Q: The target is DNA protection during starvation protein 2: MATTTATAKKSTAPAAPRNKRRPARGGVGAELTKEQNAEQGFQASESLSANLQRVLVDLIELSLQGKQAHWNVVGTNFRDTHLQLDEIIEAAREFADTVAERMRALHALPDGRSDVVAETTTLPEIPQGEIATSEVVDLMTERLDDVATTCRDVHDDVDEEDPTSADILHTILERVEQLSWMVSAENRTPRR

The starting nanobody, numbered sequentially, is: DVQLVESGGGLVHPGGSLRLSCAASGRTFSDLPMGWFRQAPGKDREFVAAISSFLYFTYYADSVQGRFTISRDNDKNSVYLQMNSLKPEDTAVYYCAALGREEIDGKSRILFYWGRGTQVTVSS

Predicted structure:
Amino acid sequence: MATTTATAKKSTAPAAPRNKRRPARGGVGAELTKEQNAEQGFQASESLSANLQRVLVDLIELSLQGKQAHWNVVGTNFRDTHLQLDEIIEAAREFADTVAERMRALHALPDGRSDVVAETTTLPEIPQGEIATSEVVDLMTERLDDVATTCRDVHDDVDEEDPTSADILHTILERVEQLSWMVSAENRTPRR
Amino acid sequence: DVQLVESGGGLVHPGGSLRLSCAASGRTFSDLPMGWFRQAPGKDREFVAAISSFLYFTYYADSVQGRFTISRDNDKNSVYLQMNSLKPEDTAVYYCAALGREEIDGKSRILFYWGRGTQVTVSS
Repeated sequence: MATTTATAKKSTAPAAPRNKRRPARGGVGAELTKEQNAEQGFQASESLSANLQRVLVDLIELSLQGKQAHWNVVGTNFRDTHLQLDEIIEAAREFADTVAERMRALHALPDGRSDVVAETTTLPEIPQGEIATSEVVDLMTERLDDVATTCRDVHDDVDEEDPTSADILHTILERVEQLSWMVSAENRTPRR
Repeated sequence: DVQLVESGGGLVHPGGSLRLSCAASGRTFSDLPMGWFRQAPGKDREFVAAISSFLYFTYYADSVQGRFTISRDNDKNSVYLQMNSLKPEDTAVYYCAALGREEIDGKSRILFYWGRGTQVTVSS
């Protein structure tokens, strides 16, 4: 497995000829014909399904926490913070939909039910109540990094099986890291 | 101790170029995103550019897009900012930064590691 590097060793995520797509033909050890494989389409392994599900629930939670902060932020400059939070929420929702649609294209079942998200997200709980503008920046930067960490953690296994899914993770990573830097720039005092 | 040390600042005429360098020491920064911020007198610090550690995505503030280029050399634990077509508005102290996650009082926090800054002055 390549450790990943920007060059995307590719062709490779699971689309390459890359990893073999399978399944073998049914029960008597027969191999599926090329036409049967085309009709069935590529099916995600349990591992790919689980890895995409991890990303999905963290994106859903990011959008929920973004809204919680949006409603409860206080401070003299909260209007600019609202705009930043809206951008984070929109990105999180768009990416969640993209991941879920990819899961369905792979015959996996996205599970965005609220109790599943709460039980399985890696994002820490967001505080209840009013949140100062400076604290919103810290909290959302950390949650953006949590999403990025999940994407990095699953990336190499996803890339090995399905390069198209890995390309989706790259897009998410690029955007959430961009948002993290931009949110931080407006509201942080240098620490020595 | 973790240290980021900037160099390469100075005085240039509008339209000129400078290359800033930031050397990291005290820990390996190859697994951390790194970037540059700047602060002009009387203004808030603003983001300039960043480069990720994982796939080396680059990010730029709109005001510098197309004029500045960030790069990193992980073997030298360093990040660079090539600044071309400099304008008086680019006059600022430029700070190298890295993002790390630390546990403080039982809480996981994203912290910026900051350099001391290097002055860039663009003046006729």

A: Every structure and outcome here is a computer prediction, with nothing measured in a lab.

Q: In the binder's CDR3, L99 touches target W181, and F112 touches target W181, S184 and R188. Does binding get worse or better with L99M+F112L?

A: Better, the prediction says, so this becomes the working design. The binder shifts, with both new residues on W181 and L112 keeping S184 but not R188. Flexible or smaller hydrophobic side chains may fit around the tryptophan more easily, though neither change can be credited alone.

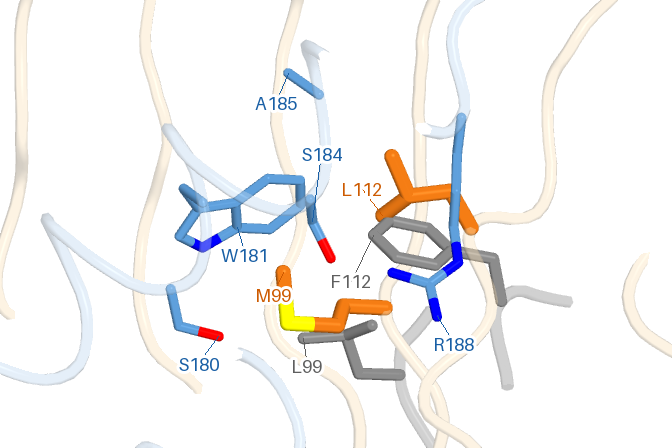
L99M+F112L near target W181, S184 and R188, with old side chains gray, new ones orange and target residues blue. The close-ups each come from a single predicted structure, whose polar contacts are dashed; the discussion ignores those that don't recur across predictions.

Q: Binder Y59, in CDR2, lies against target E174, E177 and Q178, hydrogen-bonding to E177. Would Y59F help or hurt?

A: It's predicted to help, and it joins the working design. F59 loses the hydrogen bond, keeps those neighbors and adds target W181, while binder F47 leaves target M182. Dropping the hydroxyl may let the ring settle against the tryptophan.

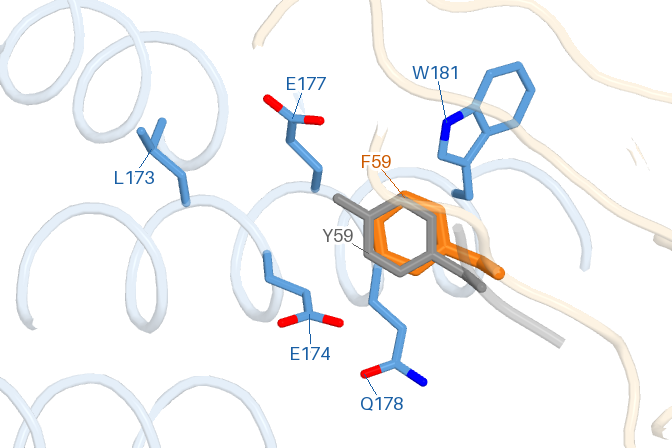
Y59F among target E174, E177, Q178 and W181.

Q: Binder P33, in CDR1, rests on target W181, and L112 on W181 and S184. Assume P33S+L112Q is introduced. Is binding predicted to drop?

A: Yes, it's predicted to drop. In a shifted pose both still touch W181, and Q112 hydrogen-bonds to W181 and S184. Those bonds may not repay burying polar groups, but the two changes' effects can't be separated.

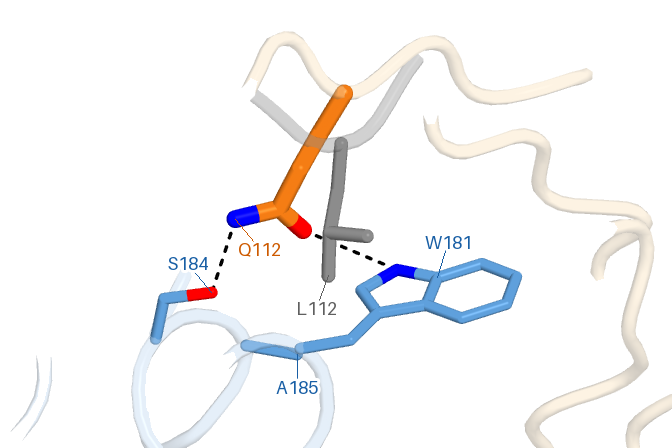
L112Q by target W181, S184 and A185, with the old binder laid onto the new pose.

Q: Binder M34 in CDR1 only grazes target W181, as S108 in CDR3 does target E142. M34I+S108W: keep or toss?

A: Toss; predicted binding worsens. Both remain marginal contacts, while binder L112 leaves W181 and binder R101 loses its hydrogen bond to the E142 backbone. The harm may therefore be indirect.

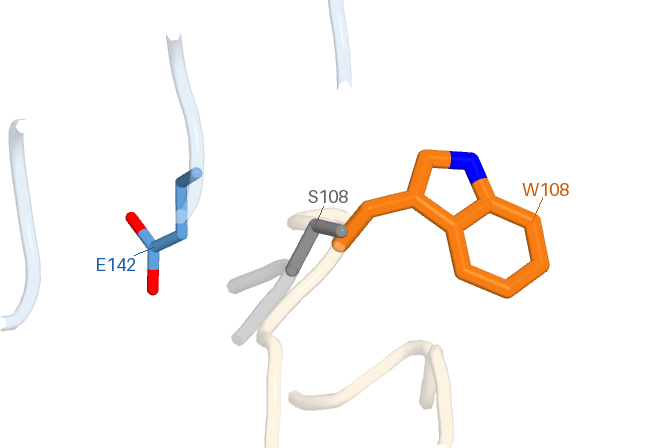
S108W beside target E142.

Q: Binder F54, in CDR2, sits against target R152, H155 and L173. Evaluate F54S: better binder, worse binder, or equivalent?

A: A worse binder, as modelled. S54 hydrogen-bonds to R152, but the ring's packing is gone, and binder L55 leaves target H170. One polar contact seems a poor trade for covering this patch.

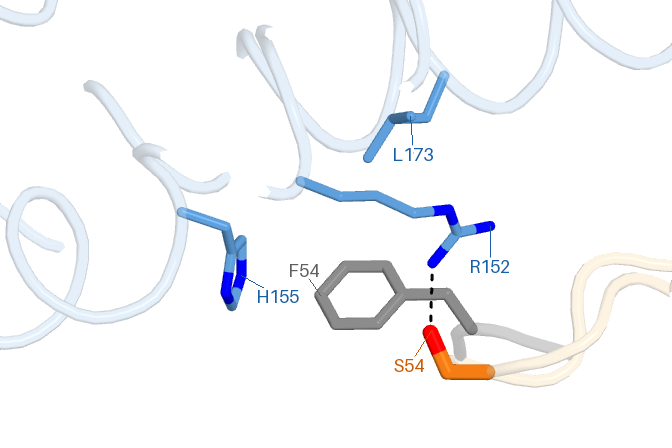
F54S with target R152, H155 and L173.

Q: Does binding get worse or better when F54Q puts a longer polar side chain on that patch?

A: Worse, by the prediction. Q54 finds no lasting contact, and binder L55 again loses target H170. Extra length apparently can't replace the ring.

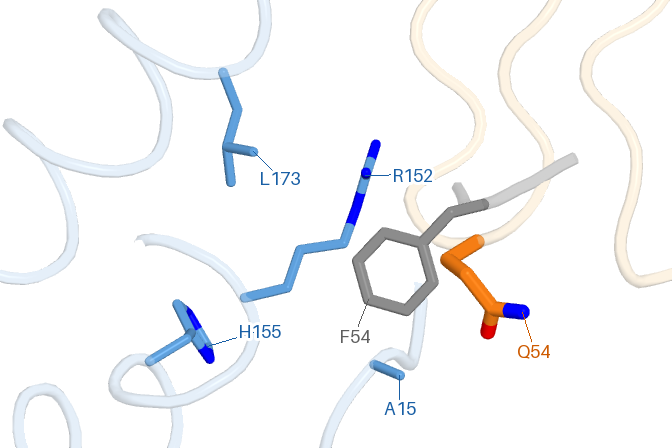
F54Q near target R152, H155 and L173.

Q: Near F54's patch, binder F57 covers target H170, L173 and E174. Would F54N+F57R help or hurt?

A: It's expected to hurt badly. N54 holds nothing steadily, while R57 touches E174 and hydrogen-bonds to the H170 backbone. Binder L55, R101 and I110 also lose contacts. Removing both rings probably strips away much of CDR2's packing.

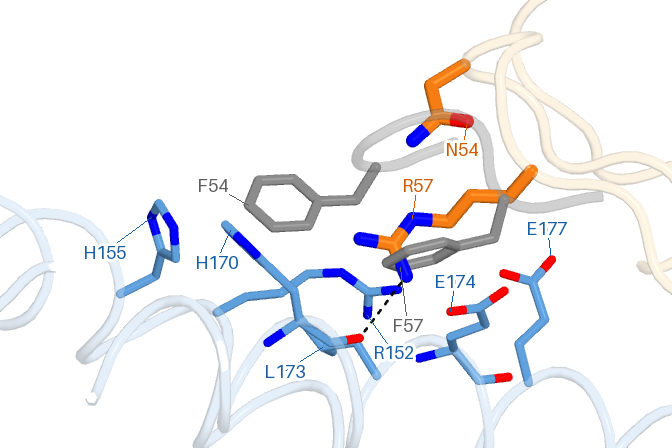
F54N+F57R facing target R152, H155, H170, L173 and E174.

Q: Assume F54L puts leucine where the ring meets target R152, H155 and L173. Is binding predicted to drop?

A: Yes, it's predicted to drop steeply. L54 reaches only R152. Together with serine and glutamine, this suggests the site needs a broad aromatic face, though the contacts don't explain why leucine fares worse than they do.

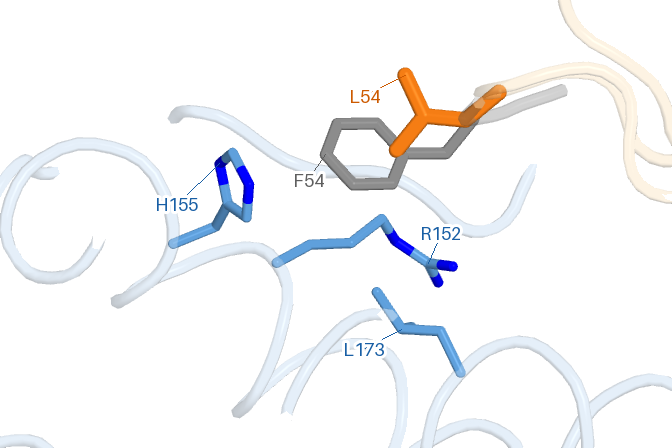
F54L beside target R152, H155 and L173.

Q: Binder R109, in CDR3, forms a salt bridge with target E142. R109D: keep or toss?

A: Toss; computed binding weakens. The pose shifts and D109 lies near target D138, where like charges probably repel. Binder R101 and S108 form new interactions with E142, apparently without making up the loss.

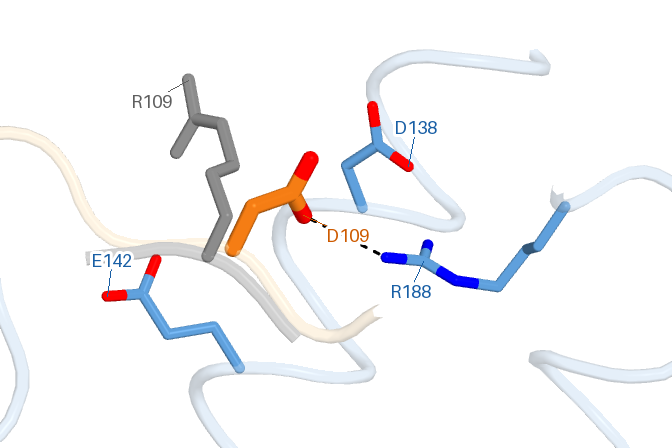
R109D with target D138, E142 and R188.

Q: Binder L55, in CDR2, touches target H170, and L112 touches target W181 and S184. Evaluate L55S+L112W: better, worse, or equivalent?

A: A much worse binder, in the prediction. S55 hydrogen-bonds to target E174 instead, and W112 extends to target A185 and R188. The binder shifts, and its R101 and I110 lose hydrogen bonds. Lost hydrophobic contact at 55, crowding at 112, or both could be responsible.

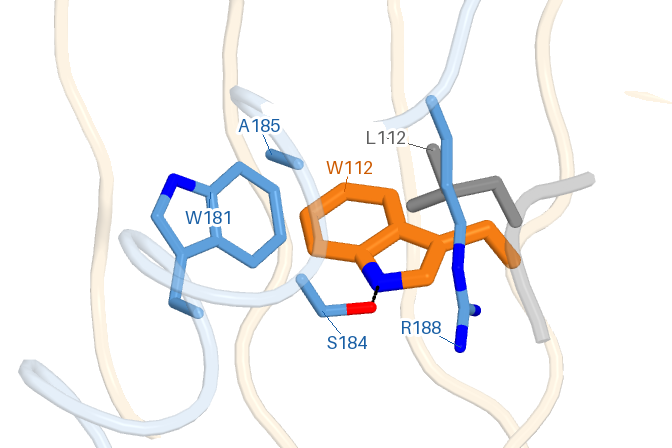
L112W among target W181, S184, A185 and R188.

Q: Binder S52, in CDR2, just brushes target E177. Does binding get worse or better with S52R?

A: Predicted binding gets far worse, and the binder can't be placed reliably. Arginine might seem suited to a nearby glutamate, but there may be no room for it.

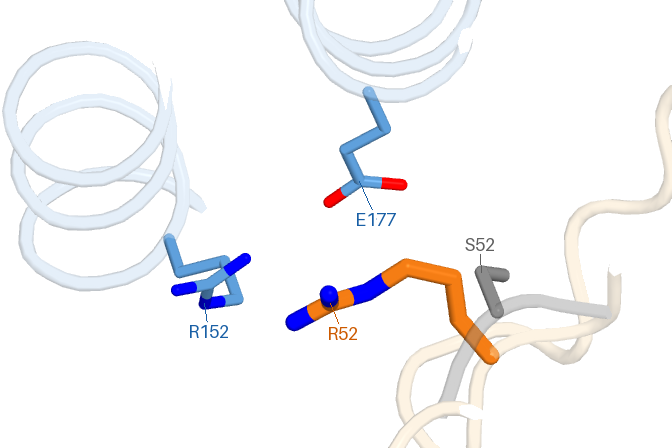
S52R with target R152 and E177.

Q: Binder R101, in CDR3, forms salt bridges with target D145 and D146 and hydrogen-bonds to the E142 backbone. Would R101V help or hurt?

A: It's predicted to hurt greatly, leaving no trustworthy arrangement of the complex. Short, uncharged valine can't form those bridges, so an electrostatic anchor is presumably lost.

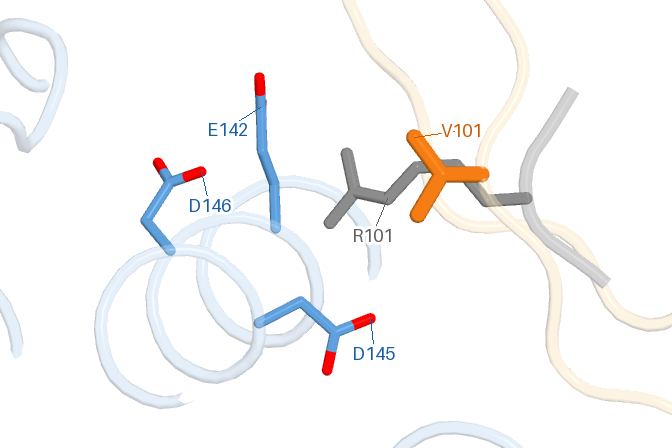
R101V with target E142, D145 and D146.

Q: Binder P33 touches target W181, and F59 spans target E174, E177, Q178 and W181. Assume P33M+F59T is introduced. Is binding predicted to drop?

A: Yes, a large drop is predicted, and the binder docks differently. M33 touches Q178 and W181, while T59 touches Q178 and hydrogen-bonds to target R175. Losing the ring or adding bulk at 33 could each upset the fit.

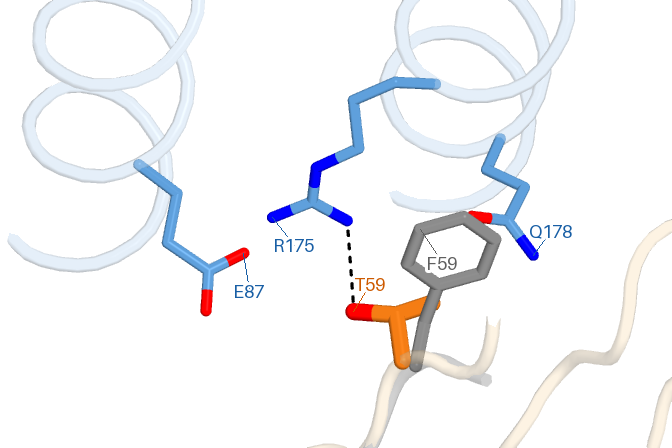
F59T near target E87, R175 and Q178, with the old binder overlaid on the new pose.

Q: Binder F59 and L112 both lean on target W181 and nearby residues. F59Y+L112Q: keep or toss?

A: Toss; modelled binding worsens sharply, with no dependable pose to inspect. Both changes add polarity around W181, which may be costly. That agrees with the earlier gain from Y59F, though this variant isolates neither change.

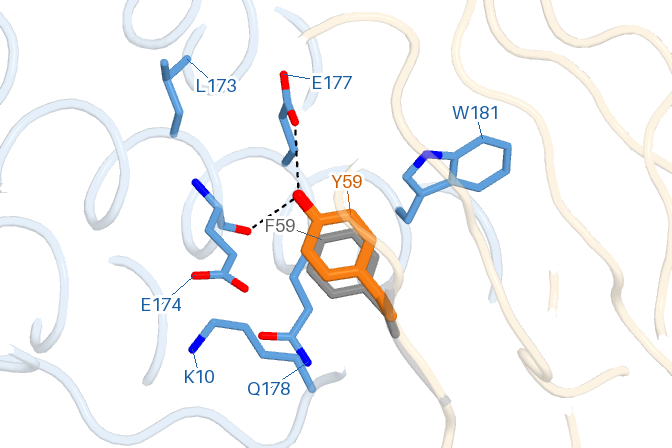
F59Y with target E174, E177, Q178 and W181.

Q: Binder F57 lies across target H170, L173 and E174, while L111 in CDR3 has no stable contact. Evaluate F57G+L111F: better, worse, or equivalent?

A: A far worse binder, as computed. G57 makes no steady contact, and F111 only skims target R188. The missing ring at 57 is a plausible cause, but the change at 111 may contribute.

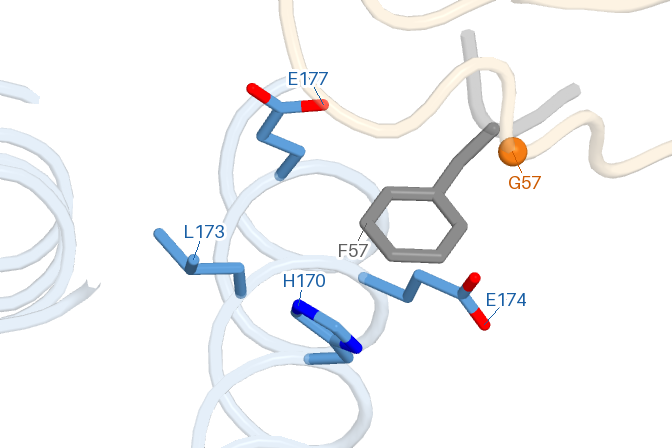
F57G by target H170, L173, E174 and E177.

Q: Binder P33 still rests on target W181. Does binding get worse or better with P33T?

A: Better, according to the prediction, so the working design takes it. T33 stays on W181. Binder F47 regains target M182, S52 hydrogen-bonds to target E177, and L112 reaches target A185. Replacing rigid proline may let neighboring residues settle. Serine and methionine appear here only alongside other changes, so their own effects are unknown.

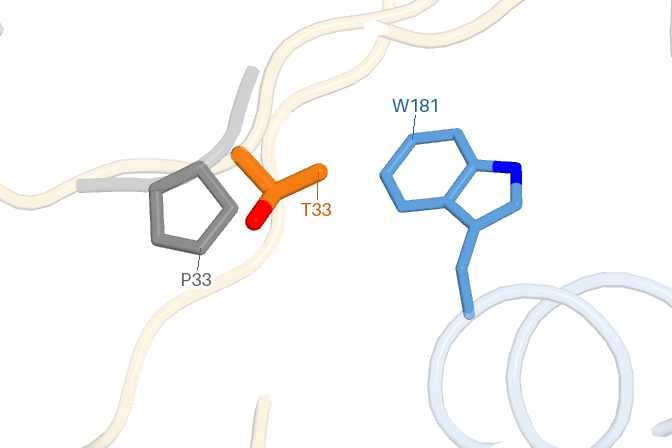
P33T against target W181.

Q: Binder F57 still covers target H170, L173 and E174. Would F57D help or hurt?

A: It's expected to hurt severely, and no reliable pose emerges. Aspartate removes the ring and would bring negative charge near E174, probably adding repulsion to lost packing.

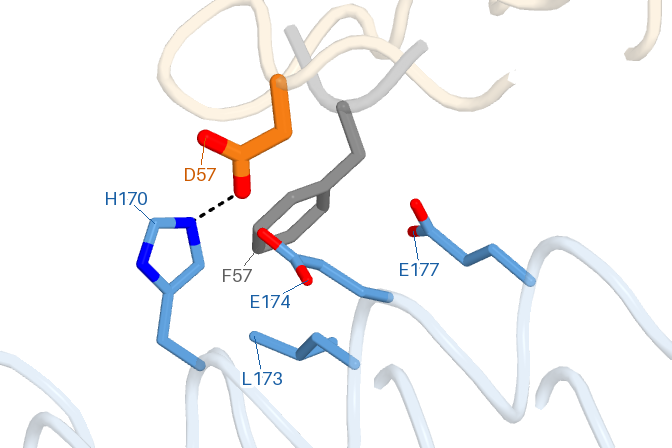
F57D with target H170, L173, E174 and E177.

Q: Which design comes out best overall?

A: The one carrying P33T+Y59F+L99M+F112L, predicted to bind far better than the start, with a confidently modelled interface: DVQLVESGGGLVHPGGSLRLSCAASGRTFSDLTMGWFRQAPGKDREFVAAISSFLYFTFYADSVQGRFTISRDNDKNSVYLQMNSLKPEDTAVYYCAAMGREEIDGKSRILLYWGRGTQVTVSS

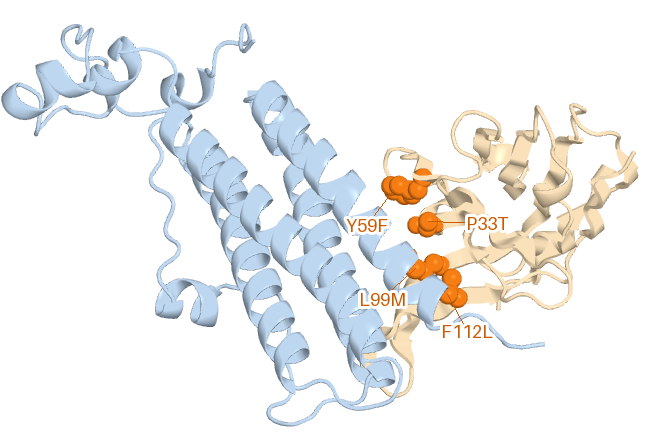
The final complex, target pale blue and binder pale orange, with side chains that differ from the start as orange spheres.

Q: What does this target want from a binder?

A: The predictions favor a largely hydrophobic cradle for target W181, built from binder T33, A50, M99, L112 and framework F37 and F47. They favor phenylalanine at binder 54 and 57, covering target R152, H155, H170 and L173, and at 59, along target E174, E177 and Q178. In CDR3, they favor arginine at 101 and 109, facing the target's acidic E142, D145 and D146.

They argue against removing the CDR2 rings, putting aspartate near the target's acidic residues, or replacing the binder's small S52 with bulky arginine. Glutamine and tryptophan at binder 112 also look risky, though that evidence comes only from paired changes. On this surface, a new hydrogen bond is not expected to make up for lost aromatic packing.